# Changing a nanobody against a ribosomal subunit interface protein

The target is a ribosomal subunit interface protein from the Bacteroidota/Chlorobiota group.

Target sequence: MTTEVTFRHFDAKKHPTLHDMALESADKFTQYHSTILSTHVEFTNEPEEKVVEFRVNANGKVVVASDNTDDFKKSLAGAEDKMIRQLKKLKTKTNNHDHERFAPETDKPEF

Starting nanobody (both chains numbered sequentially): DVQLVESGGGLVNPGGSLRLSCAASGRTSRIIIMGWFRQAPGKEREFVVAIHRGGSTEDAVSLEGRFTISRDNAKNTVYLQINSLRPEDTAVYYCASFVGSPVYIVNDPSGYDYWGQGTLVTVSS

Modelled complex:
């Protein structure tokens, strides 16, 4: 729905692709949960680590996933993977028909 | 291990304010997030507000911004400022912390690892 990207402790102009990559990650999250109300992506530059944090409001549940490595693009990929895994887990516990990949399922247990 | 001790509860008049404290001790460097929950008699524990170690905060929308969390890192203490108190705010207020992996759900009490004993806030009518 809405996506906000913030950069802390660095000049975003020195990393021109990070904003667009964050928006691509946020768009991917909507493929794994039908009701994404907001996504916030935060890039933080620390002396020894590059941190990326996603904060996603999935139908009222506020899920946070982060990763930190020596490279923002690696941290973004790691945090994205963690968020996608968590969103898939939430989908299997809700009646989410919109993202069932065209399988006719409604809140099935195990699916 | 982490230990959490709440304080500052009491009886207050409607429209008043109260500041609760939660002092953390033990292996506090492992804490990812600190939050406040509350439980009124006969109800389930509900999310109030939380602060991530990086300073980001999240609050329950239903509480209309009347609850604010802040932190004093030197004292390993978080504070809950409660404004415009109403009788329905009467509850036991619990501090909780999460020390696990960098993936969690902020407003789900089942994911928090350590809990305080609680402090009672009573708003008279």
């Amino acid at each position: 729905m809405t996506t906000e990207v913030t950069f802390r402790h660095f000049d975003a102009k020195k990393h021109p692709t990070l904003h667009d990559m964050a928006l691509e990650s946020a768009d991917k999250f909507t493929q794994y949960h039908s009701t994404i109300l907001s996504t916030h992506v935060e890039f933080t530059n620390e002396p020894e680590e590059k941190v990326v944090e996603f904060r996603v409001n999935a139908n009222g549940k506020v899920v946070v996933a982060s990763d930190n490595t020596d490279d923002f693009k690696k941290s973004l990929a790691g945090a994205e993977d963690k968020m996608i895994r968590q969103l898939k887990k939430l989908k299997t516990k809700t009646n989410n028909h919109d993202h069932e990949r065209f399988a006719p399922e409604t809140d099935k247990p195990e699916f | 291990d982490v230990q959490l001790v709440e304080s500052g509860g009491g009886l207050v008049n409607p429209g008043g304010s109260l500041r609760l404290s939660c002092a953390a001790s033990g292996r506090t460097s492992r804490i990812i997030i600190m939050g406040w929950f509350r439980q009124a008699p006969g109800k389930e524990r509900e999310f109030v507000v939380a602060i991530h170690r990086g300073g980001s905060t999240e609050d329950a929308v239903s509480l209309e911004g009347r609850f604010t969390i802040s932190r004093d890192n030197a004292k390993n203490t978080v504070y809950l400022q409660i404004n415009s108190l109403r009788p329905e705010d009467t509850a036991v207020y619990y501090c909780a912390s999460f020390v696990g992996s960098p993936v969690y759900i902020v407003n789900d009490p089942s994911g928090y690892d350590y809990w305080g004993q609680g402090t009672l806030v009573t708003v008279s009518s």

Every structure and outcome here is a computed prediction, not a measurement.

## Round 1: V103Q

Does V103Q strengthen or weaken the complex?

Prediction: Weakens it. Val103, in the binder's CDR3 loop, rests against the target's Ala65, Lys82 and Gln86, between a strand and a helix. Glutamine yields no reliable model of the complex, perhaps because a long polar side chain suits this spot less than a compact hydrophobic one.

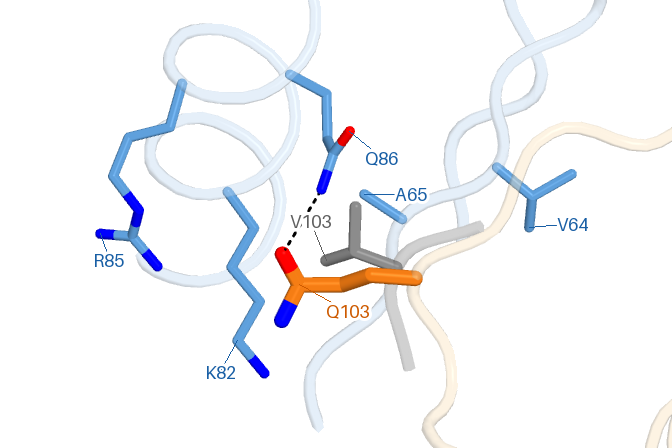
V103Q near target Ala65, Lys82 and Gln86, with the old side chain gray, the new one orange and target residues blue. Here and below, any dashes link polar atoms that lie close in one sampled model; the text counts only contacts that most of the models share.

## Round 2: Y104M

With Y104M, how would the binder fare against the running best?

Prediction: Likely worse. Tyr104 in CDR3 lies against target Val64, and their backbones share a hydrogen bond. With methionine, the binder's placement becomes uncertain, suggesting that a flexible chain cannot stand in for the flat ring.

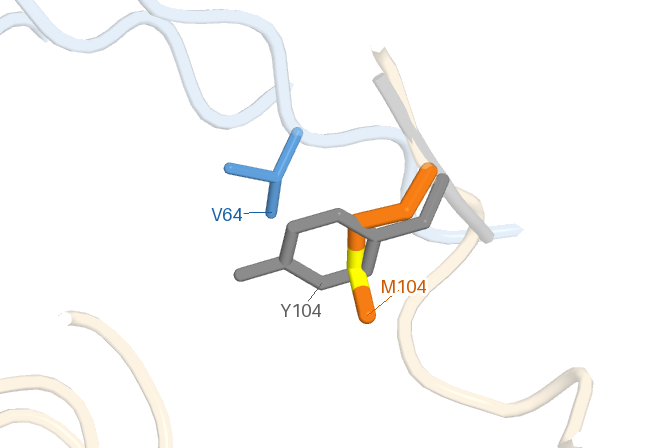
Y104M beside target Val64.

## Round 3: Y104W

Does Y104W make the binder stickier?

Prediction: No, less sticky. Tryptophan keeps an aromatic ring, yet no dependable arrangement emerges. The contact with target Val64 may require tyrosine's particular size and shape.

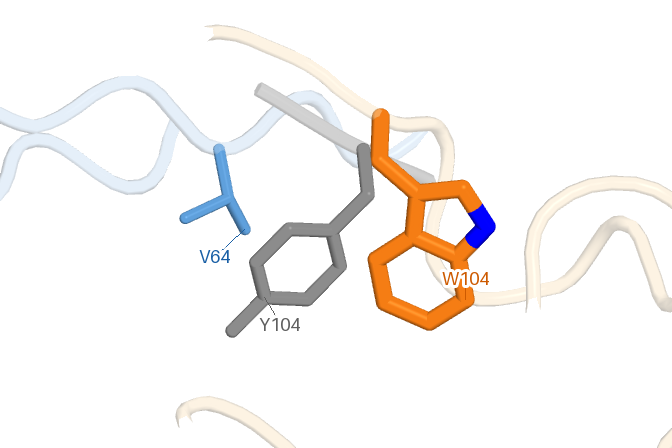
Y104W beside target Val64.

## Round 4: Y104R

Does Y104R strengthen or weaken the complex?

Prediction: Weakens it. Arginine puts a flexible, charged chain where the ring meets hydrophobic target Val64, plausibly a poor match. Its contacts are too uncertain to describe.

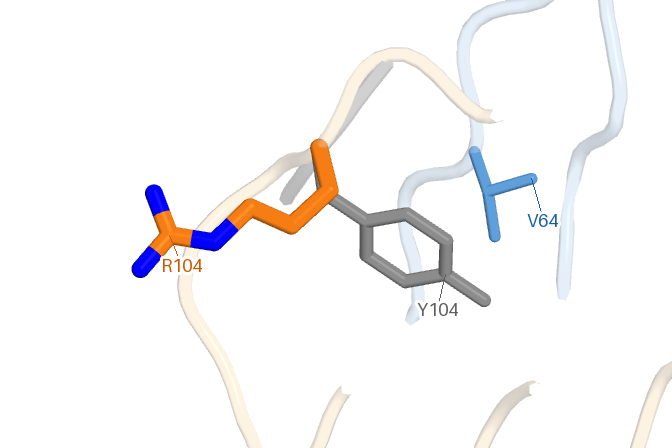
Y104R beside target Val64.

## Round 5: G54S

Were the binder to carry G54S, how would it compare with the running best?

Prediction: Likely on par. Gly54 in CDR2 only grazes target Arg8, and serine only grazes target Glu42. Neither seems to contribute much, and the running best keeps glycine.

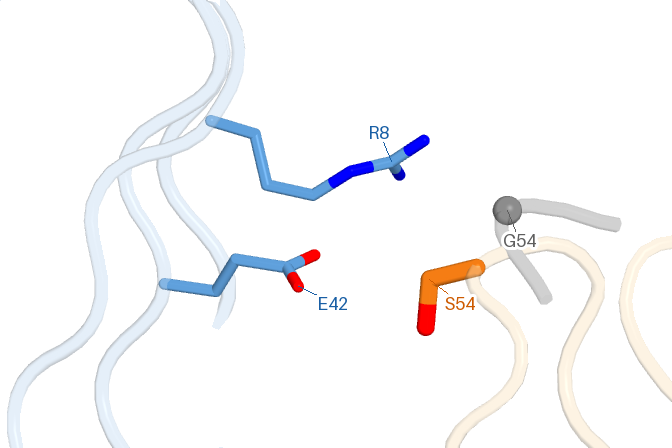
G54S near target Arg8 and Glu42.

## Round 6: V103F

Is the binder stickier with V103F?

Prediction: No, far less sticky. The model cannot place this variant with confidence. Phenylalanine is hydrophobic like valine, but its ring is probably too bulky for the space by target Ala65, Lys82 and Gln86.

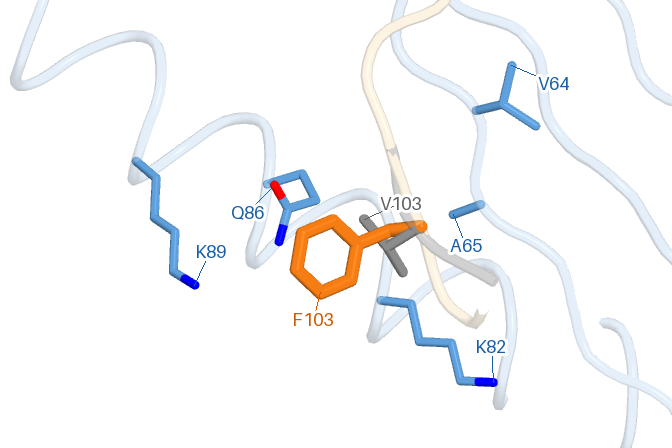
V103F near target Ala65, Lys82 and Gln86.

## Round 7: P102I

Does P102I strengthen or weaken the complex?

Prediction: Weakens it. Pro102 in CDR3 touches target Ser66 and Lys82 and makes a backbone hydrogen bond with Ser66. Isoleucine leaves the binding mode unresolved; its branched side chain may crowd that pairing.

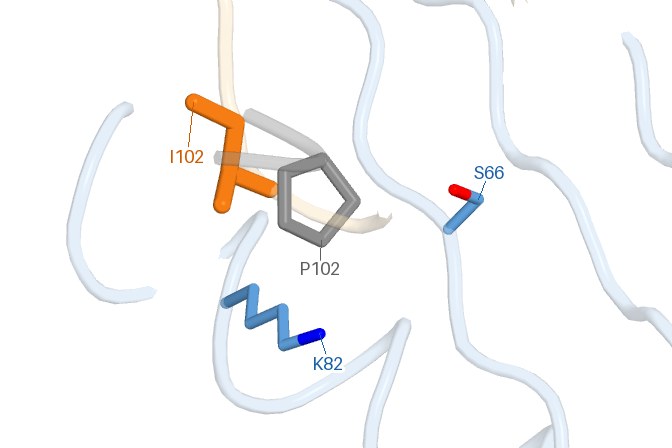
P102I near target Ser66 and Lys82.

## Round 8: N107Q

How would a binder carrying N107Q fare against the running best?

Prediction: Likely better. In CDR3, glutamine preserves asparagine's hydrogen bonds to the backbone of target Gly60 and Val62 and its contact with Lys61, but loses the packing against Val62. Elsewhere, binder Glu58 loses its salt bridge to target Arg55, and binder Arg53 approaches the like-charged target Arg8. These contacts do not explain the gain. N107Q is carried forward.

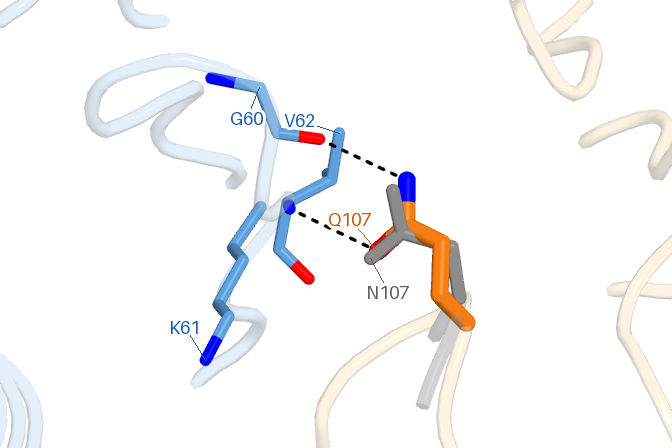
N107Q beside target Gly60, Lys61 and Val62.

## Round 9: Q107P

Does Q107P make the binder stickier?

Prediction: No, far less sticky. No trustworthy model of the complex results. Proline cannot donate hydrogen bonds to the backbone of target Gly60 and Val62, and its rigid ring may also distort the loop.

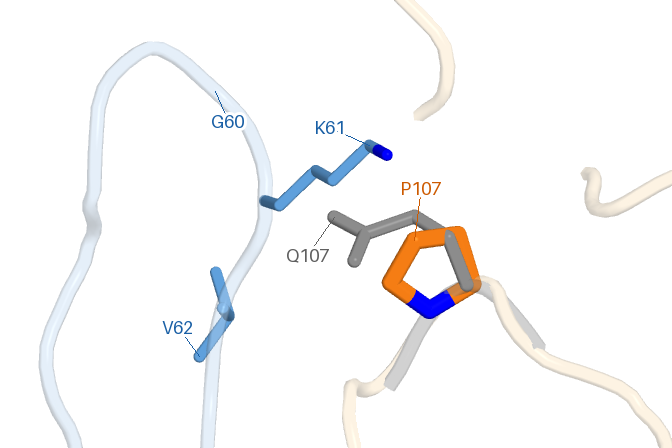
Q107P laid onto the earlier design's pose, beside target Gly60, Lys61 and Val62.

## Round 10: Y104D

Does Y104D strengthen or weaken the complex?

Prediction: Weakens it greatly. Short, charged aspartate offers little surface to cover target Val64, and the binder's position is again uncertain. Every replacement tried could in principle keep the backbone hydrogen bond, so the tyrosine side chain itself appears to matter.

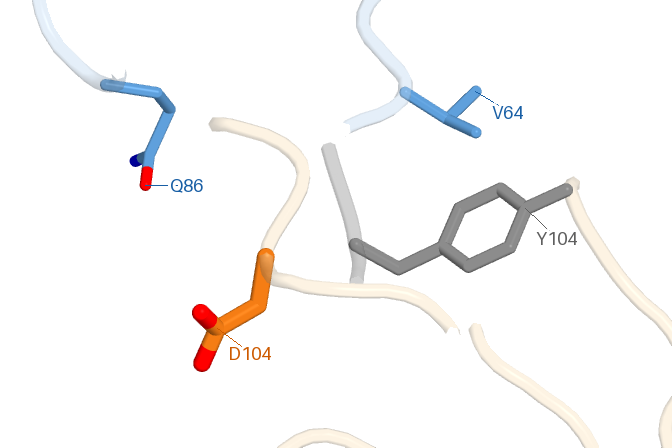
Y104D near target Val64 and Gln86.

## Round 11: P102G

With P102G, how would the binder compare with the running best?

Prediction: Likely better. Glycine retains the backbone pairing with target Ser66 and adds a hydrogen bond from its own backbone to that serine. Binder His52 also comes to rest against target Glu53. Unlike proline, glycine has a backbone NH, and unlike isoleucine it adds no bulk, which may let the loop settle against the strand. P102G joins the running best.

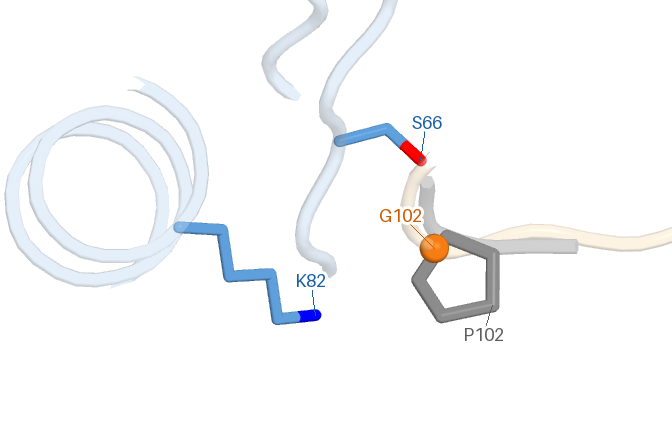
P102G near target Ser66 and Lys82.

## Round 12: S56R

Is the binder stickier with S56R?

Prediction: No, less sticky. Ser56 in CDR2 hydrogen-bonds to target Arg55. Arginine gives up that bond and sets one positive charge beside another. The repulsion probably outweighs the return of binder Glu58's salt bridge to Arg55.

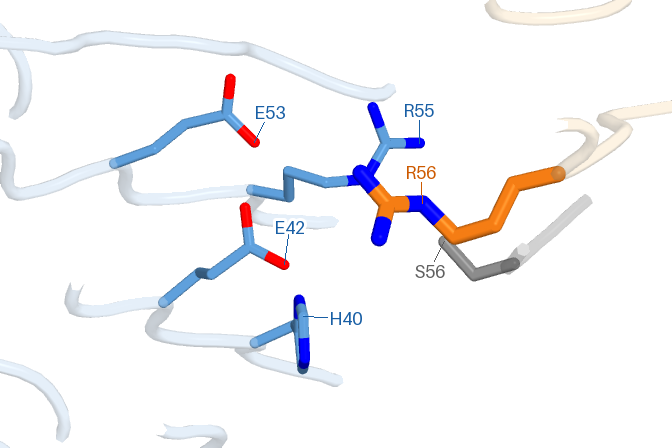
S56R near target Glu42, Glu53 and Arg55.

## Round 13: V103Y

Does V103Y strengthen or weaken the complex?

Prediction: Weakens it greatly. Tyrosine still touches target Ala65 and Gln86 and even hydrogen-bonds to Gln86, but loses valine's contact with Lys82. As with phenylalanine, the ring seems too large, and one added hydrogen bond does not compensate.

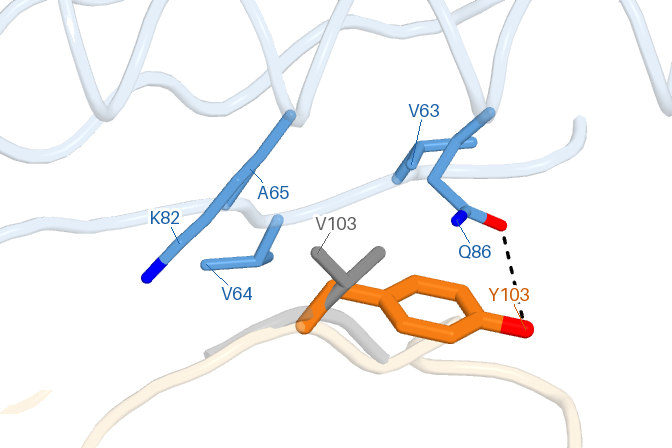
V103Y near target Ala65, Lys82 and Gln86.

## Round 14: V103I

Were the binder to carry V103I, how would it fare against the running best?

Prediction: Likely worse. Isoleucine keeps the contacts with target Lys82 and Gln86 but loses Ala65. Even one extra carbon appears to spoil the fit, consistent with the losses from the other larger residues here.

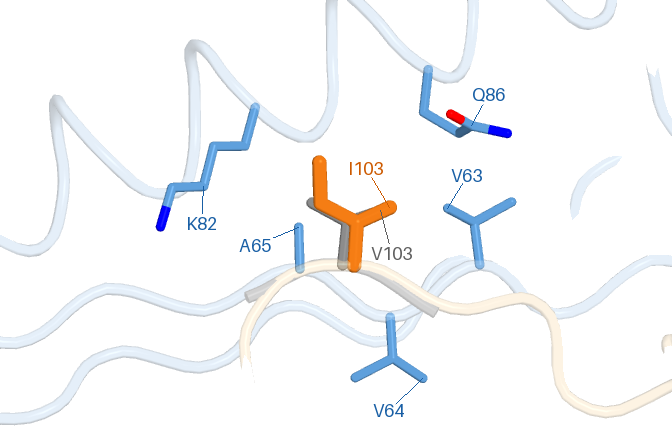
V103I near target Ala65, Lys82 and Gln86.

## Round 15: E58K

Does E58K make the binder stickier?

Prediction: Yes, stickier. In the running best, Glu58 in CDR2 touches target Val62 but has no salt bridge to lose. Lysine keeps that contact and adds Phe111, at the end of the target's tail. Binder Ser56 also meets Phe111 and gives up its hydrogen bond to target Arg55, while binder Gln107 loses a contact it had gained with Val62. Lysine's long hydrocarbon stem and positive tip may suit a tail that is acidic and ends in an aromatic ring. E58K is kept.

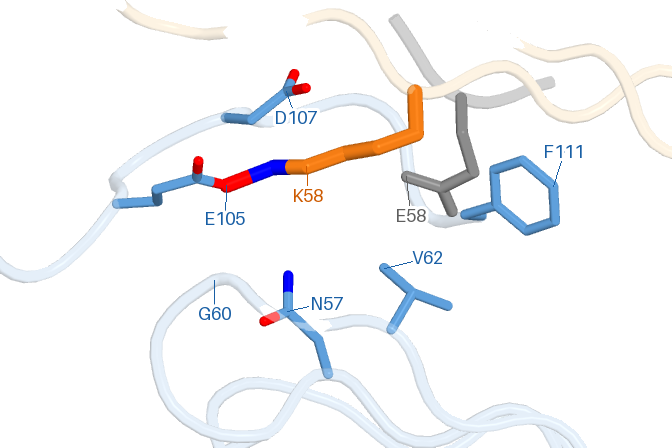
E58K near target Val62, Glu105, Asp107 and Phe111.

## Round 16: S56G

Does S56G strengthen or weaken the complex?

Prediction: Strengthens it. Binder Ser56 now hydrogen-bonds to the backbone of target Glu110 and leans on Phe111, whereas glycine only brushes Pro109, Glu110 and Phe111. Losing contacts does not itself explain the gain, though glycine may free CDR2 to bend or leave room for the tail. S56G is kept.

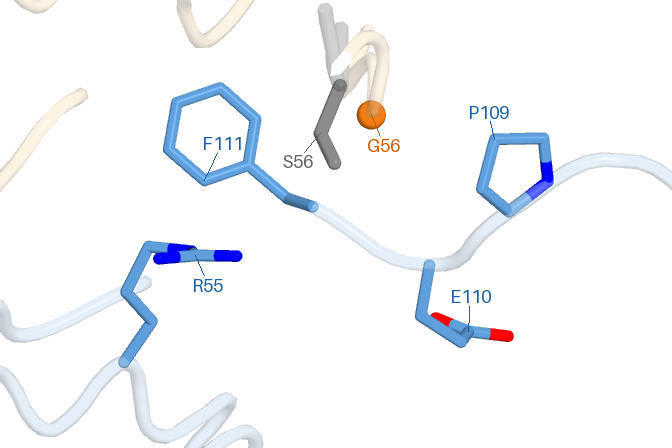
S56G near target Pro109, Glu110 and Phe111.

## The resulting design

The best design combines S56G, E58K, P102G and N107Q. It is predicted to bind far better than the starting nanobody, with a confidently modelled interface.

Final sequence: DVQLVESGGGLVNPGGSLRLSCAASGRTSRIIIMGWFRQAPGKEREFVVAIHRGGGTKDAVSLEGRFTISRDNAKNTVYLQINSLRPEDTAVYYCASFVGSGVYIVQDPSGYDYWGQGTLVTVSS

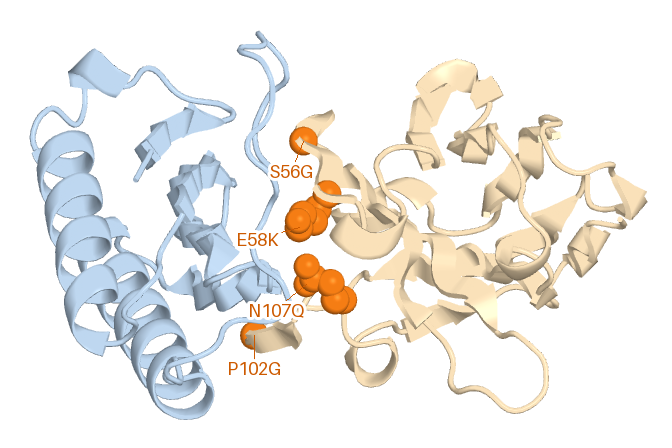
The whole final complex, with the target pale blue, the binder pale orange and side chains that differ from the start as orange spheres.

## What this target wants from a binder

The predictions favor a CDR3 that runs along a target strand, with binder Gly102, Tyr104 and Val106 pairing their backbones with target Ser66, Val64 and Val62. They favor glycine at 102, a compact valine at 103 against target Ala65, Lys82 and Gln86, and tyrosine at 104. At 107 they favor an amide that can bond to the backbone of target Gly60 and Val62, with glutamine ahead of asparagine.

In CDR2, they favor glycine at 56 and lysine at 58, while glycine and serine serve about equally at 54. In the final model, binder Lys58 forms a salt bridge with target Glu100, which binder Val61 also touches, and binder Ile33, Ala50, His52, Lys58 and Val106 gather around target Phe111. Binder His52 hydrogen-bonds to target Glu53 and Arg55, and binder Arg53 pairs with target Glu42 despite the nearby Arg8. Of these residues around the tail and strands, only Lys58 comes from a change, so the others' individual contributions are untested.

The predictions disfavor isoleucine at 102, residues larger than valine at 103, every tested replacement for Tyr104, proline at 107, and arginine at 56 beside the target's Arg55.